# Mutating an antibody Fv against a Dactylosporangium STAS domain-containing protein

The target is a STAS domain-containing protein from Dactylosporangium: MGSDLTADREVTRGGPGPVRVTVRLRGLVDLGTQPILERALDEALAVRDVGEIEVDLSGLTLLDSTGIATILHAYRRGATRHIRVRAHGSTGMVHRVLDITGVLAVLTAED

The starting Fv, numbered sequentially along each chain: VH: EVQLEESGGGLVTPGGSLRLSCAASGYSIRVHPMSWVRQTPEKRLEWVAFIFPVDGGTSYPDTVKGRFTISRDDAKNTLYLQMSSLQSEDTAMYYCTRHRQLGGDYWGRGTTLTVSS VL: QAVVTQESALTTSPGETVTLTCRSSTGAITTRHGINWVQEKPDHLFTGLIGAANYRSAGVPVRFSGSLIGGKAALTITGAQTEDEAIYFCALQSEDILVFGGGTKLTVL

Modelled complex:
């Protein structure tokens, strides 16, 4: 079953600020679902004029090392193109894993 | 407020080594990408090193790859550039930058390296 | 390797609109490139201004804007002021290669 993860994209255009893409995740991220996450982030990075990508983690129950690496890879690809990749809404074990690894601080850092 | 202060520049003969330091304040260097950029005597800007947060992934242009190493000490909130096998074309003013974009949104005031025989 | 070309010098007057351009030797600059504008004021004072997609750094006046025009990156100053006299560098990233332009000296008389 490759549908234990859903990723929904919302593009916000408006005002003088950068285009924002929100990627809303629900379910779990592991080796089996990682390709779904990777595709969602690749598509977000390909949105015309995107300046911010916000990953909404509030619907995730699991994020393993593969998922963390996938998000960090998107973060680095964004950084080389002036696209800010951030995350919010982590809870429970997902939040704890992001916190312990130091990744939470990077993905929530303020300008 | 964010501040970056470079130090460690000086005069070195060709083939020599030198380490530059950049003391950061007003934010934690562990959570932002950082880089070193140099301005040559001809006033050209050249990127020379980049470091990502977390796993410390680094990137270098071919002109310095293998000779320069960027690193950081999170406890001291300090960025470093270790340079070896220095050549006359490495003569420049070296800036450390806090990065959200390559080229940096905050820059230090720079430290001078002169490589002369 | 890409060569990034900018005007060497431009002159404007207070209140005027001026546009600086940045082009790549390898082809048109598109939204797939990383583009940044950096200002150098006297005494080696460097400040990042604007990134791609009109991302303005904190504290940068709204008179500065970035765009893509005809395959070139452009920095426009609408209503130039005397304190805008500076050297402006374009930085272009393609893949893992970052290249700066030669800089444009803007004089505001």
């Amino acid at each position: 079953m490759g549908s234990d993860l859903t990723a929904d994209r919302e593009v916000t255009r408006g005002g003088p600020g950068p285009v924002r893409v929100t990627v809303r995740l629900r379910g779990l991220v592991d080796l089996g679902t990682q390709p779904i996450l990777e595709r969602a982030l690749d598509e977000a990075l390909a949105v015309r004029d995107v300046g911010e990508i916000e990953v909404d983690l509030s619907g995730l129950t699991l994020l393993d090392s593969t998922g963390i690496a996938t998000i960090l890879h998107a973060y680095r690809r964004g950084a080389t193109r002036h696209i800010r990749v951030r995350a919010h809404g982590s809870t429970g074990m997902v939040h704890r894993v992001l916190d312990i690894t130091g990744v939470l601080a990077v993905l929530t850092a303020e300008d | 407020e964010v501040q970056l202060e470079e130090s460690g520049g000086g005069l070195v003969t060709p083939g020599g080594s030198l380490r530059l330091s950049c003391a950061a304040s007003g934010y934690s260097i562990r959570v932002h990408p950082m880089s070193w950029v140099r301005q040559t005597p001809e006033k050209r800007l050249e990127w020379v090193a980049f470091i990502f947060p977390v796993d410390g992934g680094t990137s270098y242009p071919d002109t310095v790859k293998g000779r320069f190493t960027i690193s950081r000490d999170d406890a001291k909130n300090t960025l470093y550039l270790q340079m070896s096998s220095l050549q006359s074309e490495d003569t420049a003013m070296y800036y450390c930058t806090r990065h959200r974009q390559l080229g940096g949104d905050y820059w230090g005031r720079g430290t001078t390296l002169t490589v002369s025989s | 390797q890409a060569v990034v070309t900018q005007e060497s010098a431009l002159t404007t007057s207070p209140g005027e609109t001026v546009t600086l351009t940045c082009r790549s030797s390898t082809g048109a600059i598109t939204t797939r490139h990383g583009i940044n504008w950096v200002q150098e004021k006297p005494d080696h004072l460097f400040t990042g201004l604007i990134g791609a997609a009109n991302y303005r750094s904190a504290g940068v006046p709204v008179r500065f804007s970035g765009s893509l025009i005809g395959g070139k990156a452009a920095l426009t100053i609408t209503g130039a002021q005397t304190e805008d006299e500076a050297i402006y560098f374009c930085a272009l990233q393609s893949e893992d290669i970052l290249v700066f332009g030669g800089g444009t000296k803007l004089t505001v008389l």

All structures and binding effects here are computed, not measured.

## 1. What does light-chain G34E do?

Predicted binding is reduced. Gly34, in CDR-L1, only grazes the target's Thr80 and Arg81. Glutamate adds bulk and charge, and there may be no room for it, but the mutant's placement is too uncertain to tell.

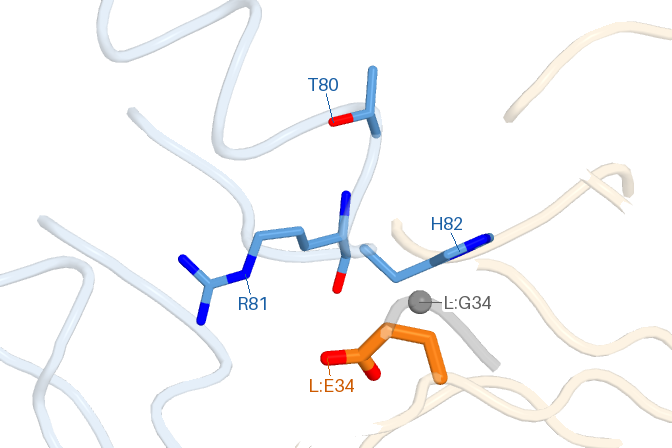
Light-chain G34E near Thr80, Arg81 and His82, with the old side chain in gray, the new one in orange and target residues in blue. Here and below, any dashes link polar atoms that lie close in one sampled model; the text goes by what most predictions agree on, which may be fewer bonds.

## 2. How does heavy-chain V31L fare?

It reduces predicted binding. Val31, in CDR-H1, rests on a hydrophobic target patch of Ala105, Val106 and Ala109. Leucine is also hydrophobic but longer, so shape may matter here, though no reliable pose emerges to confirm that.

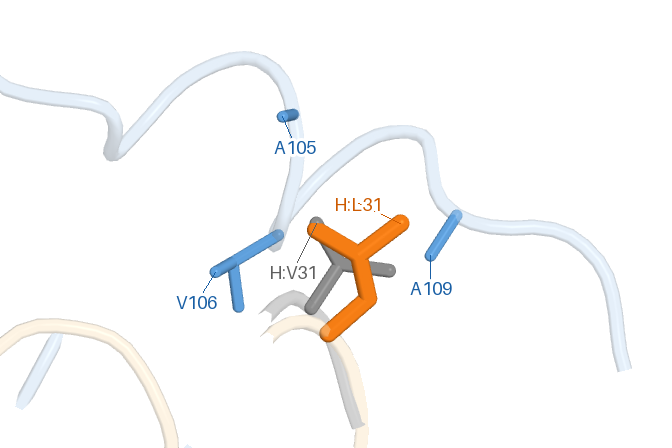
Heavy-chain V31L beside the target's Ala105, Val106 and Ala109.

## 3. What follows from heavy-chain Q101M?

Predicted binding is reduced. Gln101, in CDR-H3, has only marginal contact with the target's Ala79 and His82. Methionine keeps similar length without the polar amide, and the model cannot place the resulting binder with confidence.

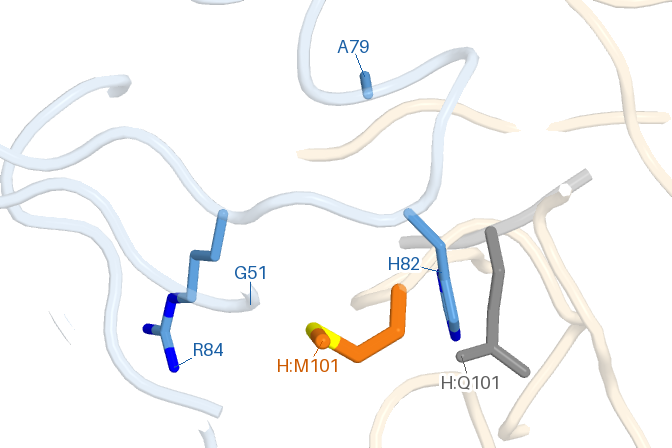
Heavy-chain Q101M near the target's Ala79, His82 and Arg84.

## 4. And heavy-chain Q101I?

This too reduces predicted binding. Branched isoleucine replaces the glutamine near the target's Ala79 and His82, again leaving the pose uncertain. Both replacements are nonpolar, which suggests that the site prefers a polar side chain.

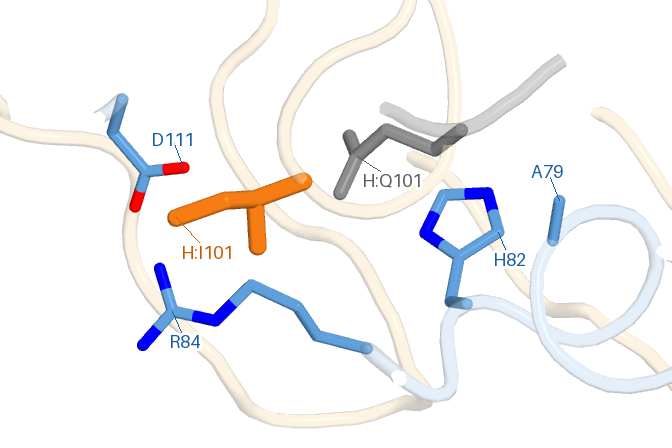
Heavy-chain Q101I, laid onto the earlier pose, near the target's His82, Arg84 and Asp111.

## 5. What happens with light-chain Q93R?

Predicted binding is greatly improved, and this mutant becomes the working design. In CDR-L3, Arg93 lies against the target's Thr80 just as glutamine did, so the local contact does not explain the gain.

The changes appear on the heavy chain. His32 now packs against the target's Asp111, Arg98 hydrogen-bonds to that residue's backbone, and Phe52 takes over from Pro53 against the target's Tyr75. The longer, charged side chain may help seat the whole Fv.

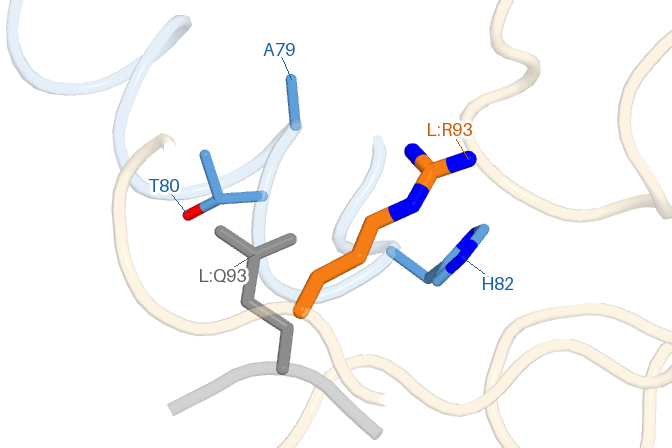
Light-chain Q93R beside the target's Ala79, Thr80 and His82.

## 6. What is the effect of light-chain Y55L?

The mutation reduces predicted binding. Tyr55, in CDR-L2, leans on the target's Pro18, as aromatic rings often do with proline. The smaller leucine makes no lasting contact, perhaps for lack of reach. Heavy-chain Gln101 also loses its backbone hydrogen bond to the target's His82.

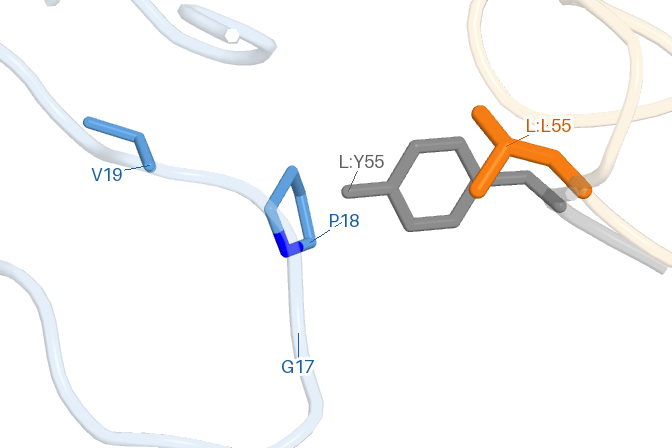
Light-chain Y55L near the target's Gly17, Pro18 and Val19.

## 7. How does heavy-chain F52L compare?

Predicted binding is reduced. Phe52, in CDR-H2, packs against the target's helical Tyr75 and Arg76. With leucine the binder shifts, and the new side chain meets the target's Asp99 instead. Heavy-chain Val54 leaves the target's Val103, and heavy-chain Gln101 loses its bond to His82. The broad ring seems to help hold the pose.

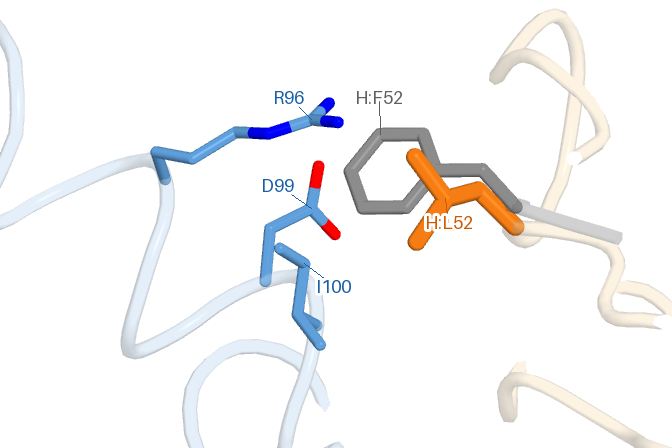
Heavy-chain F52L near the target's Arg96, Asp99 and Ile100, with the old binder laid onto the new pose.

## 8. What comes of heavy-chain Y106K?

Predicted binding is essentially unchanged, and the mutation is not kept. Tyr106, in CDR-H3, only brushes the target's Asp111, and lysine finds no stable partner despite its complementary charge.

Elsewhere, gains and losses may cancel. Light-chain Thr31 and Tyr55 pick up the target's Arg81 and Gly51, respectively, while heavy-chain His32 and Gln101 lose contacts with Asp111 and His82.

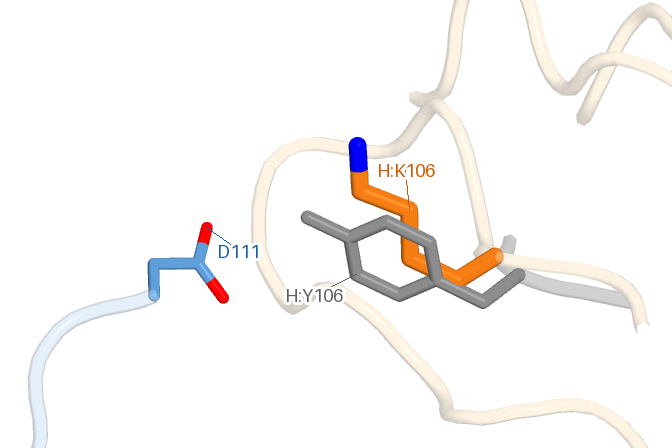
Heavy-chain Y106K near the target's Asp111.

## 9. What does heavy-chain P33L bring?

It leaves predicted binding reduced. Pro33, in CDR-H1, skims the target's Tyr75, and leucine merely skims Ala79 instead. Some contacts form elsewhere, but heavy-chain Phe52, heavy-chain Val54 and light-chain Arg93 lose their packing on the target's Tyr75, Val103 and Thr80, respectively. Proline's compact rigidity may help position these residues.

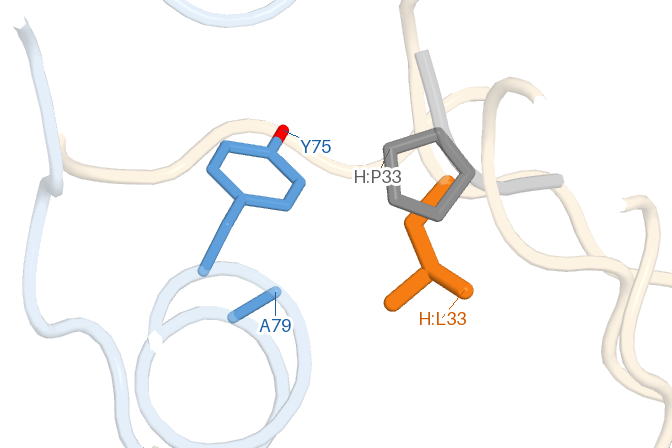
Heavy-chain P33L near the target's Tyr75 and Ala79.

## 10. How does heavy-chain Q101M behave alongside light-chain Arg93?

Here predicted binding is greatly reduced. In the working design, Gln101 packs against the target's Tyr75 and Arg84, and its backbone hydrogen-bonds to His82 and Asp111. Methionine only packs against His82, and heavy-chain His32 and Arg98 lose Asp111 too.

Methionine has the same backbone, so the side chain probably influences how the loop sits. With glutamine more engaged than in step 3, there may be more to lose.

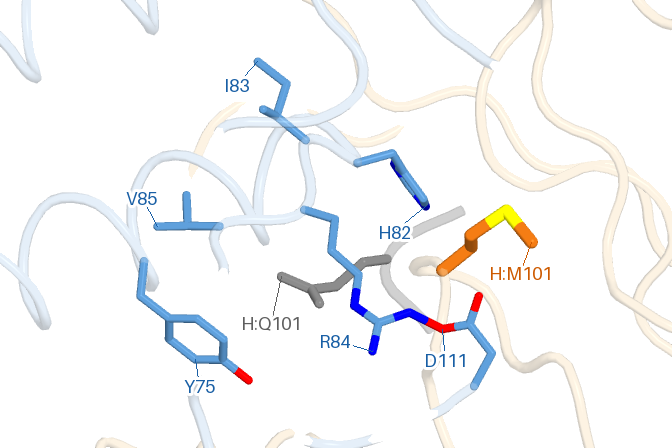
Heavy-chain Q101M among the target's Tyr75, His82, Arg84 and Asp111.

## 11. What results from heavy-chain G103L?

Predicted binding is sharply reduced. Gly103, in CDR-H3, sits at the fringe of the target's His82 and Asp111. No dependable pose is found with leucine, but the loop may need glycine's small size or backbone freedom.

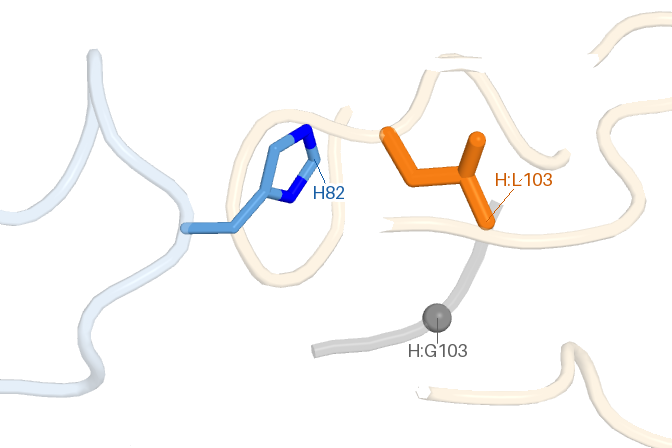
Heavy-chain G103L, laid onto the earlier pose, beside the target's His82.

## 12. Where does heavy-chain R100I lead?

It greatly reduces predicted binding. Arg100, in CDR-H3, forms a salt bridge with the target's Asp111 and a backbone hydrogen bond with His82. Isoleucine cannot pair with a charge and holds no persistent contact. The binder adopts a different pose, suggesting that arginine is an anchor.

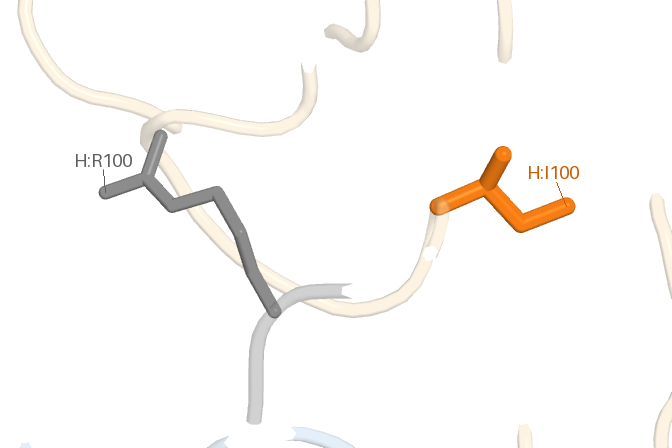
Heavy-chain R100I, with the old binder laid onto the new pose and no target residue close enough to draw.

## 13. What about light-chain R93S?

Predicted binding is reduced. Serine trades arginine's packing on the target's Thr80 for a hydrogen bond to its backbone. Meanwhile heavy-chain His32, Phe52 and Gln101 lose contacts with the target's Asp111, Tyr75 and His82, respectively, although heavy-chain Pro33 and Pro53 now meet Tyr75. One new hydrogen bond apparently cannot offset the wider rearrangement.

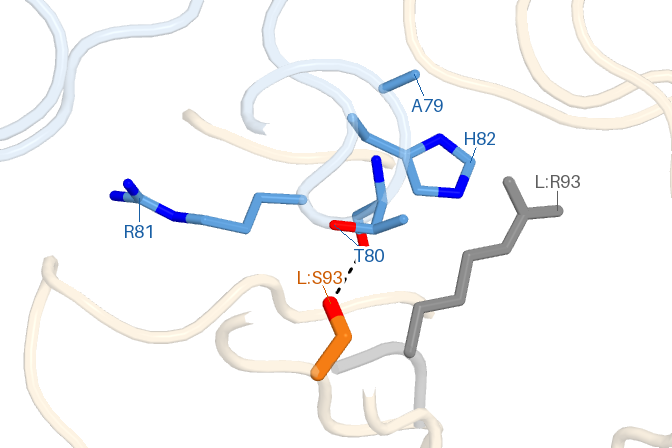
Light-chain R93S near the target's Thr80, Arg81 and His82.

## 14. How does light-chain G34L turn out?

Predicted binding is greatly reduced. Gly34 lightly touches the target's Thr80, Arg81 and His82, and the leucine mutant has no trustworthy placement. Since charged and hydrophobic replacements both do worse, limited space or a need for glycine's flexibility is a plausible cause.

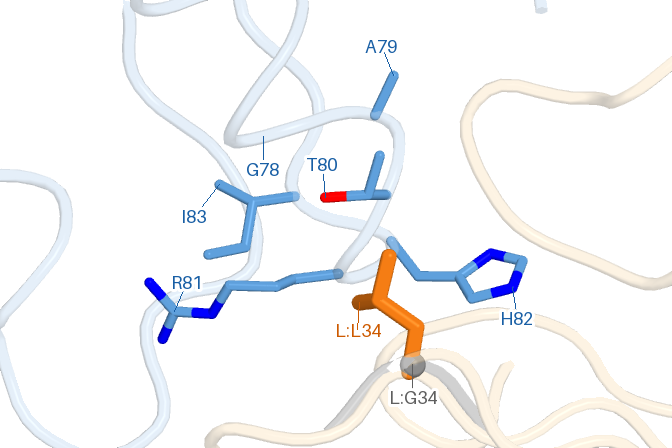
Light-chain G34L, laid onto the earlier pose, near the target's Thr80, Arg81 and His82.

## 15. What does light-chain R32D change?

Predicted binding is improved, and the mutation joins the working design. Arg32, in CDR-L1, packs against the target's Arg81 and hydrogen-bonds to it through the backbone, but this brings two positive charges together. Aspartate replaces that likely repulsion with a salt bridge.

Heavy-chain Arg100 and Gly103 also gain hydrogen bonds to the target's Asp111, while light-chain Tyr55 releases Pro18.

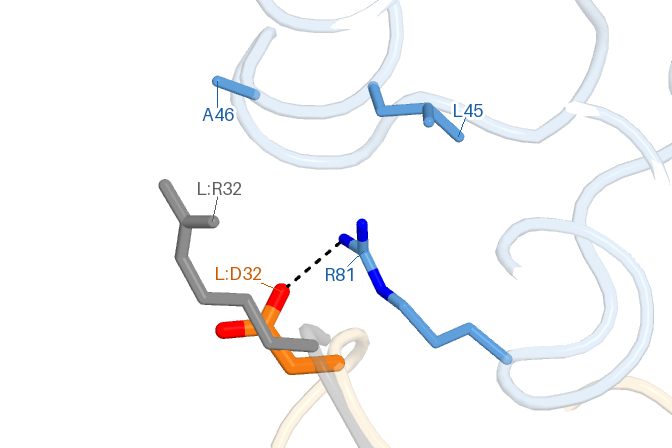
Light-chain R32D near the target's Leu45, Ala46 and Arg81.

## 16. What is the outcome of light-chain R93N?

It greatly reduces predicted binding. Asparagine still packs against the target's Thr80, but heavy-chain Arg98 and Arg100 lose their hydrogen bonds to the Asp111 backbone, and heavy-chain Phe52 leaves Tyr75. New contacts, including a salt bridge from heavy-chain Asp55 to the target's Arg76, evidently do not compensate.

Glutamine, serine and asparagine all trail arginine here. Length or charge could be responsible, and these mutations do not separate the two.

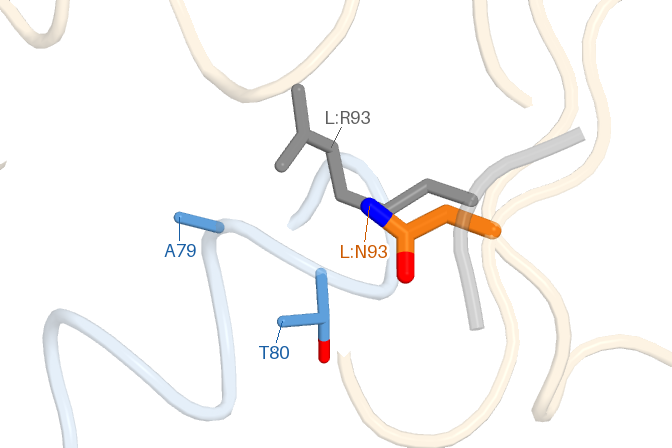
Light-chain R93N beside the target's Ala79 and Thr80.

## What this target wants from a binder

The best design carries light-chain Q93R and R32D. Its predicted binding is greatly improved over the start, and its interface is modelled with confidence: VH: EVQLEESGGGLVTPGGSLRLSCAASGYSIRVHPMSWVRQTPEKRLEWVAFIFPVDGGTSYPDTVKGRFTISRDDAKNTLYLQMSSLQSEDTAMYYCTRHRQLGGDYWGRGTTLTVSS VL: QAVVTQESALTTSPGETVTLTCRSSTGAITTDHGINWVQEKPDHLFTGLIGAANYRSAGVPVRFSGSLIGGKAALTITGAQTEDEAIYFCALRSEDILVFGGGTKLTVL

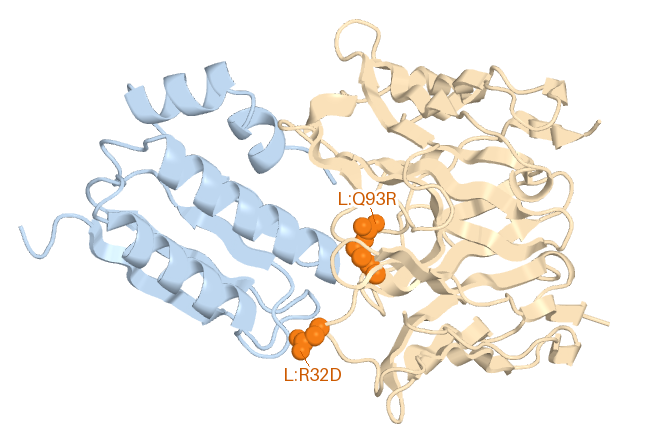
The final complex, with the target in pale blue, the binder in pale orange and the side chains changed by light-chain Q93R and R32D as orange spheres.

The predictions favor a CDR-H3 that grips the target's His82, Arg84 and terminal Asp111. Heavy-chain Arg100 supplies positive charge, Gln101 a polar side chain, and Gly103 a small, flexible link, with backbone hydrogen bonds running through this stretch.

On the target's helices, they favor an aromatic heavy-chain Phe52 against Tyr75 and Arg76, and compact heavy-chain Val31 against Ala105, Val106 and Ala109. Heavy-chain Pro53 and Val54 extend that hydrophobic packing, though neither was varied. On the light chain, they favor long, positive Arg93 at the target's Thr80 and acidic Asp32 opposite its Arg81.

They disfavor a like charge facing Arg81, bulk in place of light-chain Gly34 or heavy-chain Gly103, and nonpolar replacements at heavy-chain 100 and 101. Leucine also does worse in place of heavy-chain Val31, Pro33 or Phe52, or light-chain Tyr55. Even a residue that hardly meets the target is not necessarily free to change.